The target is transcription factor Pcc1 from the TACK group.

Target sequence: MNYGARIEINFIDDRYAKLVYASLSPDMNFKYETLAASIMLDGNRVICRIDSEDMSKLKGVLNSLLRLLKVISDLSVV

Starting antibody Fv, with heavy (HC) and light (LC) chains each numbered sequentially: VH: EVQLQQSGAELVKPGASVKLSCTASGFDSDFYIMHWVKQRPEQGLEWIGRILDDPGDAKYDPKFQGKATITADTSSNSAYLQLSSLTSEDTAVYYCSRSEGDSVLAYWGQGTLVTVSA VL: DIQMTQSPSSLSASLGGKVTITCKASQDIDKWLAWYQHKPGKGPRLLIHYASTLQPGIPSRFSGSGSGRDYSFSISNLEPEDIATYYCLQYDSGYTFGGGTKLEIK

Structure prediction before any mutation:
């Protein structure tokens, strides 16, 4: 009985997808007690999965992912 | 202990089809990419295609479109390679291989020999 | 389609020696390249990913380097267990193996 999220992000550019993957993977590959996050790269698609027994922890990881994506997006435009 | 166990050798006639299996055991995660790779006798490795752990969204090298069909069954931790309209060019050892995270094609099965003979 | 040219196709070396194998891609693959060891009767073994990152449990006498289109793989202090065929794999766009290098130890 777990809460889970699968986030698939499609990019127009394969090289940008690789940049995003490399930037996220240090924080999105872990297993700690009943909380886990994993990330894969498939061409132009970055896929994240988060699993938790605790909704608050799932929300926390998801919010961290979204904040990282915003930072990466802001740096890429500049 | 992690393992990819492949089905046994196949001896088949031209024009037939064959379905090979690859069953995973001992892995902690069900979040991966499963690949199939061909090696003809005394030749190198050729990538056939891959499938994700979820949905039937397989991708193939153009040389194998129409020849190969990759499927998966998450309930049995298995992936399958179906080869159709077999010819002598399909005689080869076929490997399954699994990518996890940064480790591309990191785990491999033992290989399955398919011999196509009249 | 990215083509991979691996050289040499075969090579012979002495125990304790050093060998270098190269792979050249038809276009820039930005270090998305891996190296594998393949022995008869077994599945291949991943040695190195992302051009130079050694897999856990692989001895440091194996090494990889390169960028752009040009990549190298070296084995130092050759041991009898190193008799195998070695392959590179590009995974920048699709997946393409090099033609392989058979290593013999004389």

All structures and binding effects here come from computation, not measurement.

Introduced into the starting sequence, HC Y32D, HC G101K and LC D92E produce a large loss in predicted binding. In the parent, LC D92 forms salt bridges with target R15 and K18, while both HC positions only graze the target. The candidate has no reliable pose, so the cause is unclear.

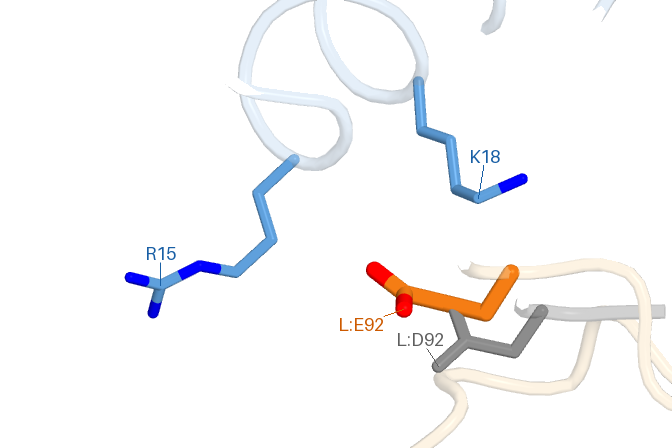
LC D92E beside target R15 and K18, with the old side chain gray, the new one orange and the target blue. Only one of the repeated predictions is pictured each time, with dashes for its possible hydrogen bonds; the text goes by what most predictions agree on, which may be fewer bonds.

Per the model, HC F31E, Y32M and D54W probably lower affinity sharply. HC F31 in CDR-H1 lies across target strand residues S38 to M40 and I47 to R49. Burying a carboxylate on that partly hydrophobic patch could be costly, but there is no dependable pose to check.

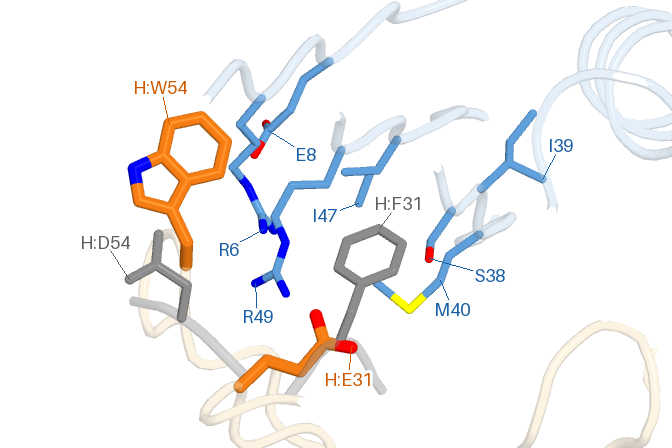
HC F31E and D54W overlaid on the parent pose, near target R6, M40, I47 and R49.

For LC D30H, the predicted binding call is much improved. The CDR-L1 aspartate only brushes target R15, whereas histidine rests against target D14, so removing a negative charge near D14 may help. The pose also shifts, adding a backbone hydrogen bond between HC G101 and target L41 while dropping two salt bridges. This becomes the parent sequence.

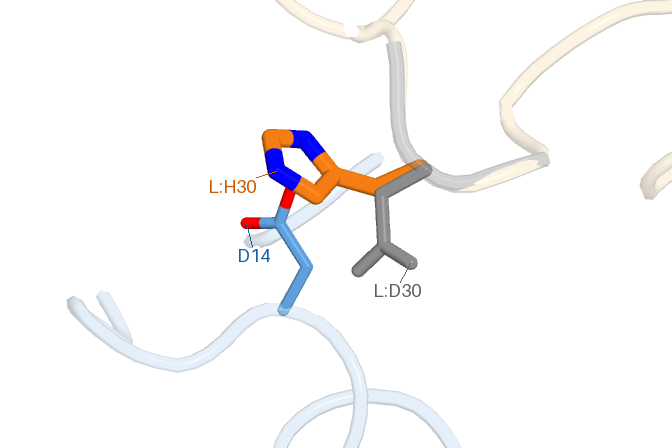
LC D30H beside target D14, with the old binder overlaid on the new pose.

Put simply, HC Y32S, I33E and D102Q are predicted to make this binder stick far less tightly. In the parent, HC I33 touches target M40 and D42, and HC D102 sits against target Y21 and L41. The new glutamate might repel D42, though this candidate cannot be placed with confidence.

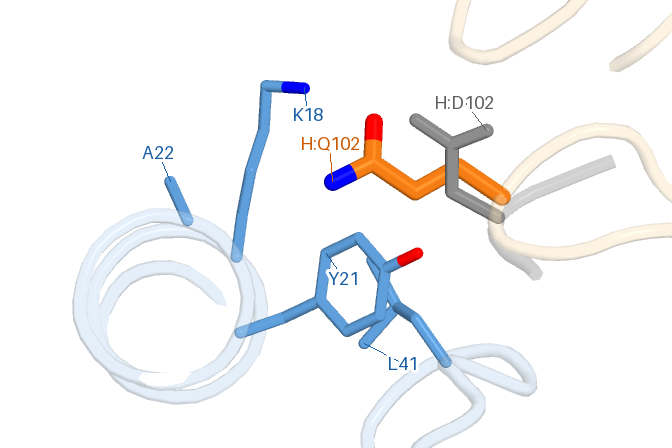
HC D102Q overlaid on the parent pose, near target K18, Y21, A22 and L41.

In the parent sequence, HC F31W, R50K and L52V produce a loss in modelled binding. Tryptophan covers the same residues as phenylalanine, lysine pairs with target D42, and position 52 moves from target R6 to D42. The shifted pose loses the bridge from HC D53 to R6 and LC packing against target D14, which may outweigh the gains.

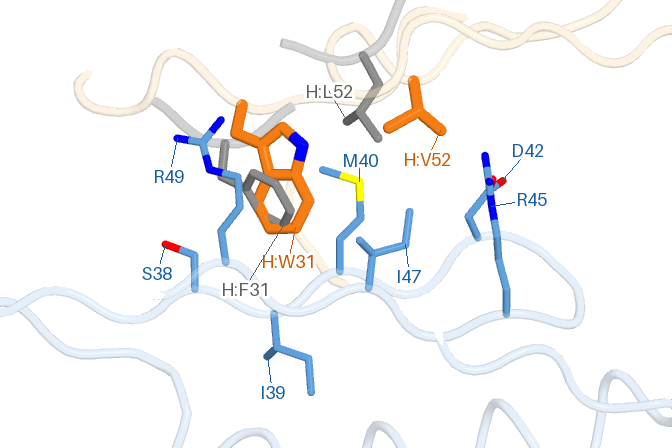
HC F31W and L52V with target M40, D42, I47 and R49.

According to the model, HC R50Y with LC Y50G and Y91H probably lowers affinity. The new tyrosine hydrogen-bonds to target R45, and the histidine to target D42 and G43. Glycine, however, removes the CDR-L2 ring that leans on target K18, and those polar contacts may not compensate.

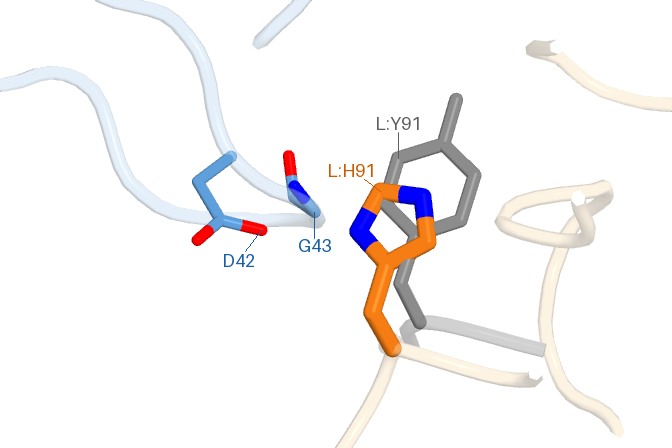
LC Y91H beside target D42 and G43.

For HC D28T, F31N and I33L, the computed call is improved binding, and all three CDR-H1 swaps join the parent sequence. Asparagine still touches target M40 and R49 but adds hydrogen bonds to the S38 side chain and the S38 and I47 backbones. An amide plausibly suits these exposed polar groups, though no swap is isolated. Leucine keeps isoleucine's contacts, threonine skims target K31, and HC R50 regains its bridge to target D42.

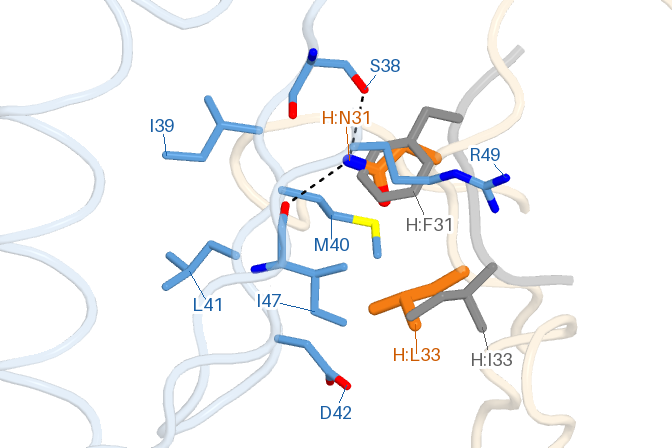
HC F31N and I33L with target S38, M40, D42, I47 and R49.

In short, HC N31W and LC S93N are expected to loosen binding. Tryptophan covers the strand patch but gives up asparagine's hydrogen bonds, a likely cost even though LC N93 now rests on target D14.

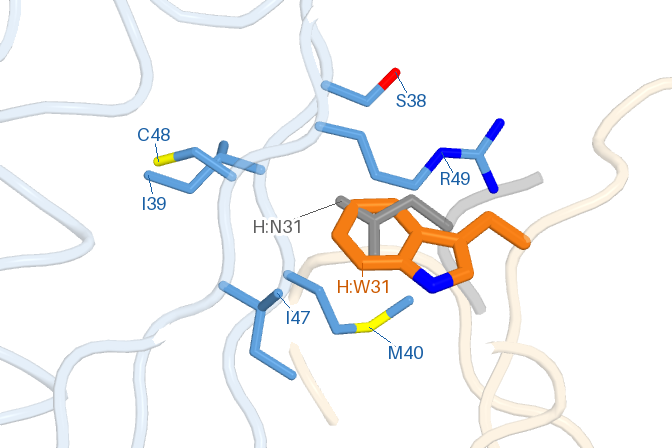
HC N31W with target S38, M40, I47 and R49.

Added to the parent sequence, HC D30M and D57N produce a predicted loss in binding. The aspartates form salt bridges with target R49 and R45, respectively, and both bridges go. Methionine adds packing along target A36 to S38, which seems an inadequate trade.

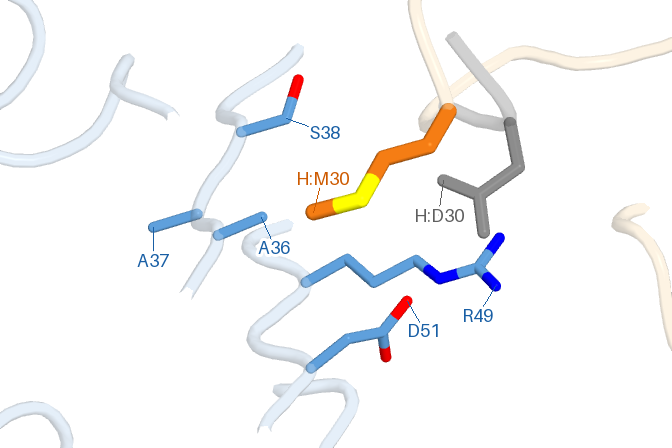
HC D30M with target A36, A37, S38, R49 and D51.

Per the model, HC G56S probably lowers affinity a great deal. Neither residue at this CDR-H2 position holds a target contact. Elsewhere, HC N31 loses its bond to the target S38 backbone and LC W32 leaves target L41, but the contacts do not explain why.

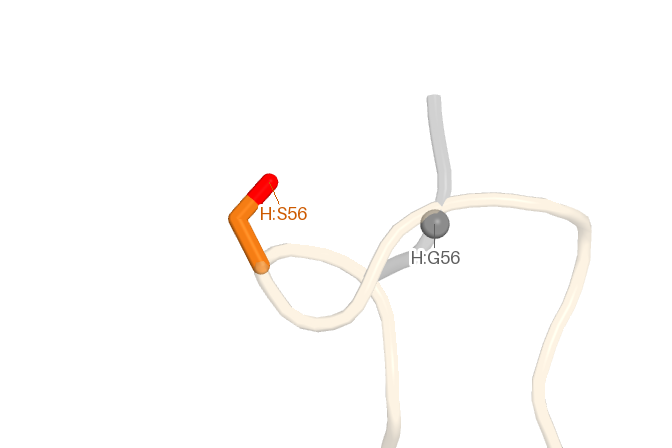
HC G56S, old binder overlaid on the new pose, with no target residue close enough to draw.

With HC D57E, the predicted call is essentially unchanged, so the parent sequence stays. The longer acid keeps the salt bridge to target R45, and its approach to the like-charged target D42 appears tolerable.

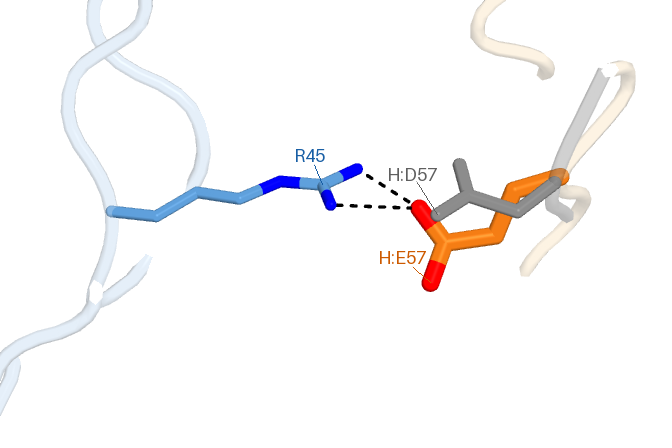
HC D57E beside target R45.

Put simply, HC D30N, HC R50D and LC G94F make the modelled binder stick less tightly. Asparagine trades the salt bridge with target R49 for a hydrogen bond to target D51, and reversing the charge at HC 50 removes the bridge to target D42. Those lost pairings may be responsible, while the phenylalanine finds no lasting contact.

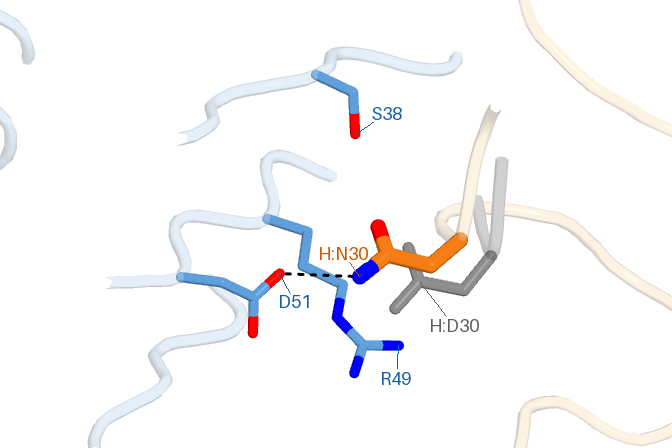
HC D30N with target S38, R49 and D51.

Introduced alone, HC R50Y produces a large loss in computed binding. Tyrosine hydrogen-bonds to target R45, relieving a like-charge encounter, but cannot form the salt bridge to target D42. The pose shifts and HC D30 loses its bridge to target R49, suggesting that this CDR-H2 arginine helps position the current parent.

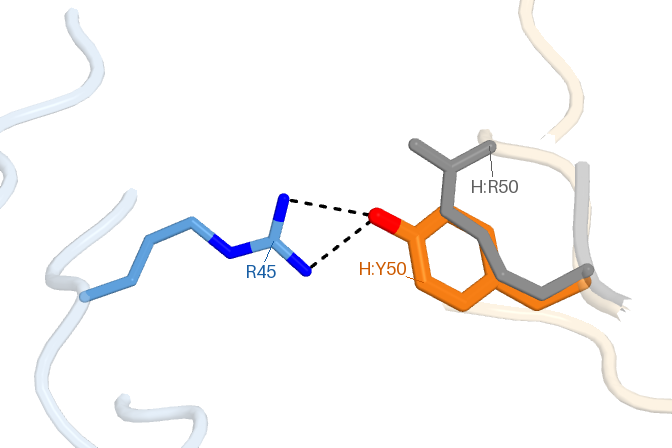
HC R50Y beside target R45, with the old binder overlaid on the new pose.

The model says HC D54N and D57S probably reduce affinity. Position 54 loses its backbone hydrogen bond to target R6, and serine drops the bridge to target R45. Less negative charge on CDR-H2 plausibly makes a poorer match for these arginines.

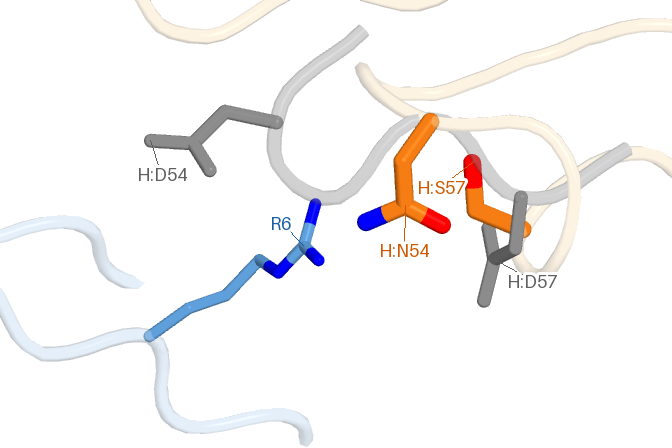
HC D54N and D57S near target R6, with the old binder overlaid on the new pose.

For HC D54F, the predicted call is greatly weakened binding. Phenylalanine keeps the backbone bond to target R6 and settles against target G4 and R49. However, the bridges from HC D30 to R49 and HC R50 to target D42 disappear, so the ring may disturb the surrounding polar network.

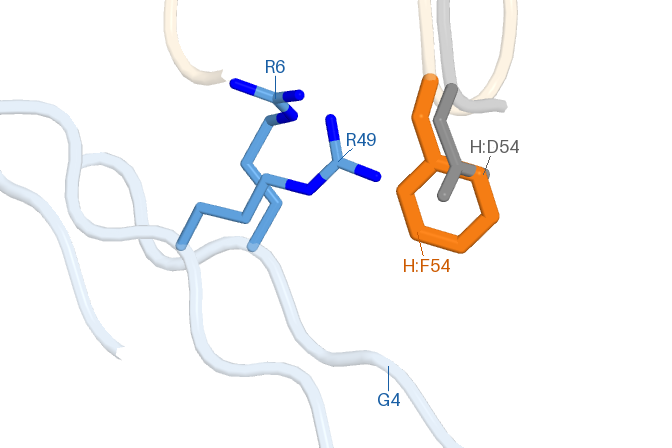
HC D54F near target G4, R6 and R49, with the old binder overlaid on the new pose.

In plain terms, HC G56S and A106E are predicted to make the binder stick more tightly, and both enter the parent sequence. Since G56S alone fares much worse, the difference points to A106E in CDR-H3, at least alongside that serine. Neither position keeps a target contact, so the mechanism is unexplained.

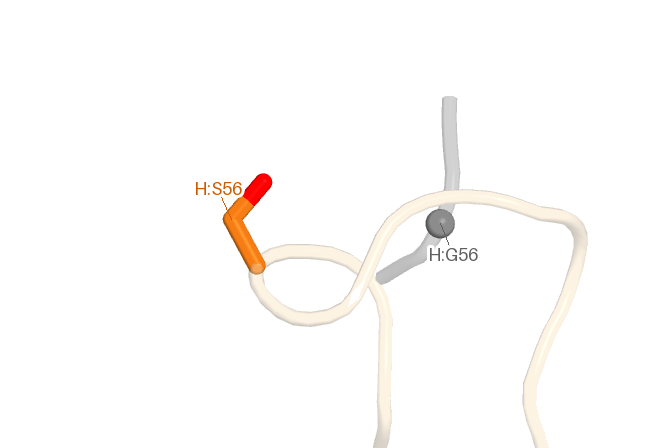
HC G56S, with the old binder overlaid on this candidate's pose and no target residue in range.

Placed in the parent sequence, HC N31Y, HC S99P and LC S93R produce a steep drop in predicted binding. No trustworthy pose emerges. Tyrosine may forfeit asparagine's bonds to target S38 and I47, and proline could distort CDR-H3, but the three swaps cannot be separated.

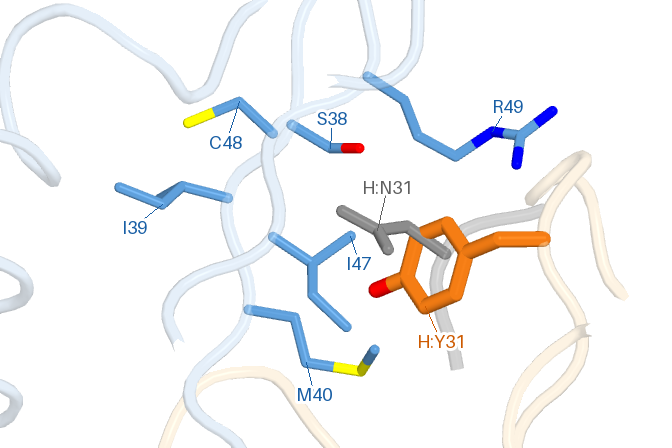
HC N31Y overlaid on the parent pose, near target S38, M40, I47 and R49.

Per the model, LC H30E, W32E and D92E probably lower affinity substantially. LC E32 and E92 both pair with target K18, but positions 30 and 92 let go of target R15, and tryptophan's packing against K18 and target L41 disappears. Extra negative charge apparently cannot replace that fit.

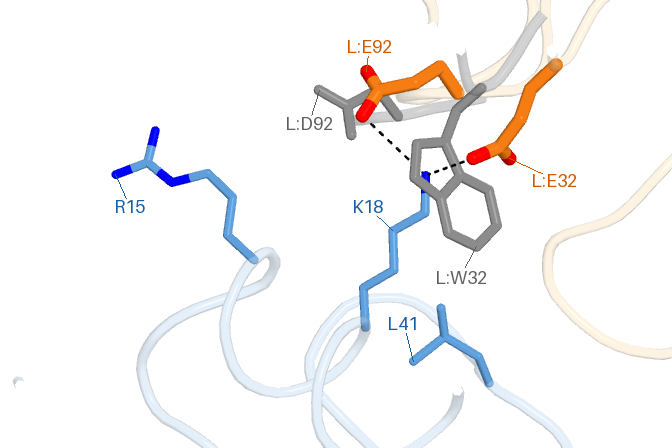
LC D92E and W32E with target R15, K18 and L41.

The best design overall carries LC D30H and HC D28T, F31N, I33L, G56S and A106E. Its interface is confidently modelled, and it is predicted to bind far better than the start.

Final sequence: VH: EVQLQQSGAELVKPGASVKLSCTASGFTSDNYLMHWVKQRPEQGLEWIGRILDDPSDAKYDPKFQGKATITADTSSNSAYLQLSSLTSEDTAVYYCSRSEGDSVLEYWGQGTLVTVSA VL: DIQMTQSPSSLSASLGGKVTITCKASQDIHKWLAWYQHKPGKGPRLLIHYASTLQPGIPSRFSGSGSGRDYSFSISNLEPEDIATYYCLQYDSGYTFGGGTKLEIK

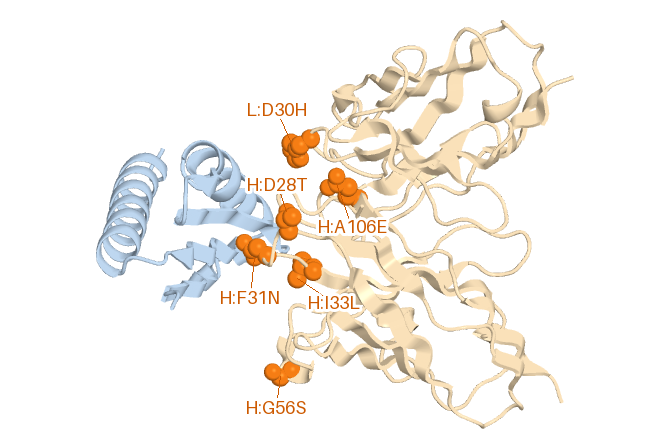
The whole final complex, with the target pale blue, the binder pale orange and side chains changed from the start as orange spheres.

On the target's strands, the predictions favor a small amide at HC 31 to hydrogen-bond with target S38 and I47, and aliphatic side chains at HC 33 and 52 against target M40 and I47. Around these they favor matched charges: acids at HC 30, 53 and 57 for target R49, R6 and R45, and arginine at HC 50 for target D42. Either acid serves at HC 57. In CDR-H3, HC G101 and D102 offer backbone bonds to target L41 and Y21.

On the helix, the predictions favor histidine at LC 30 by target D14 and R15, tryptophan at LC 32 against target K18, and aspartate at LC 92 bridging R15 and K18. They argue against tyrosine at HC 50, phenylalanine at HC 54, and HC G56S without A106E. With less certainty, because those swaps come in groups, they also disfavor bulky rings at HC 31, acids at HC 31 or 33, neutralizing the HC acids that face the target's arginines, and crowding the LC contacts with glutamates.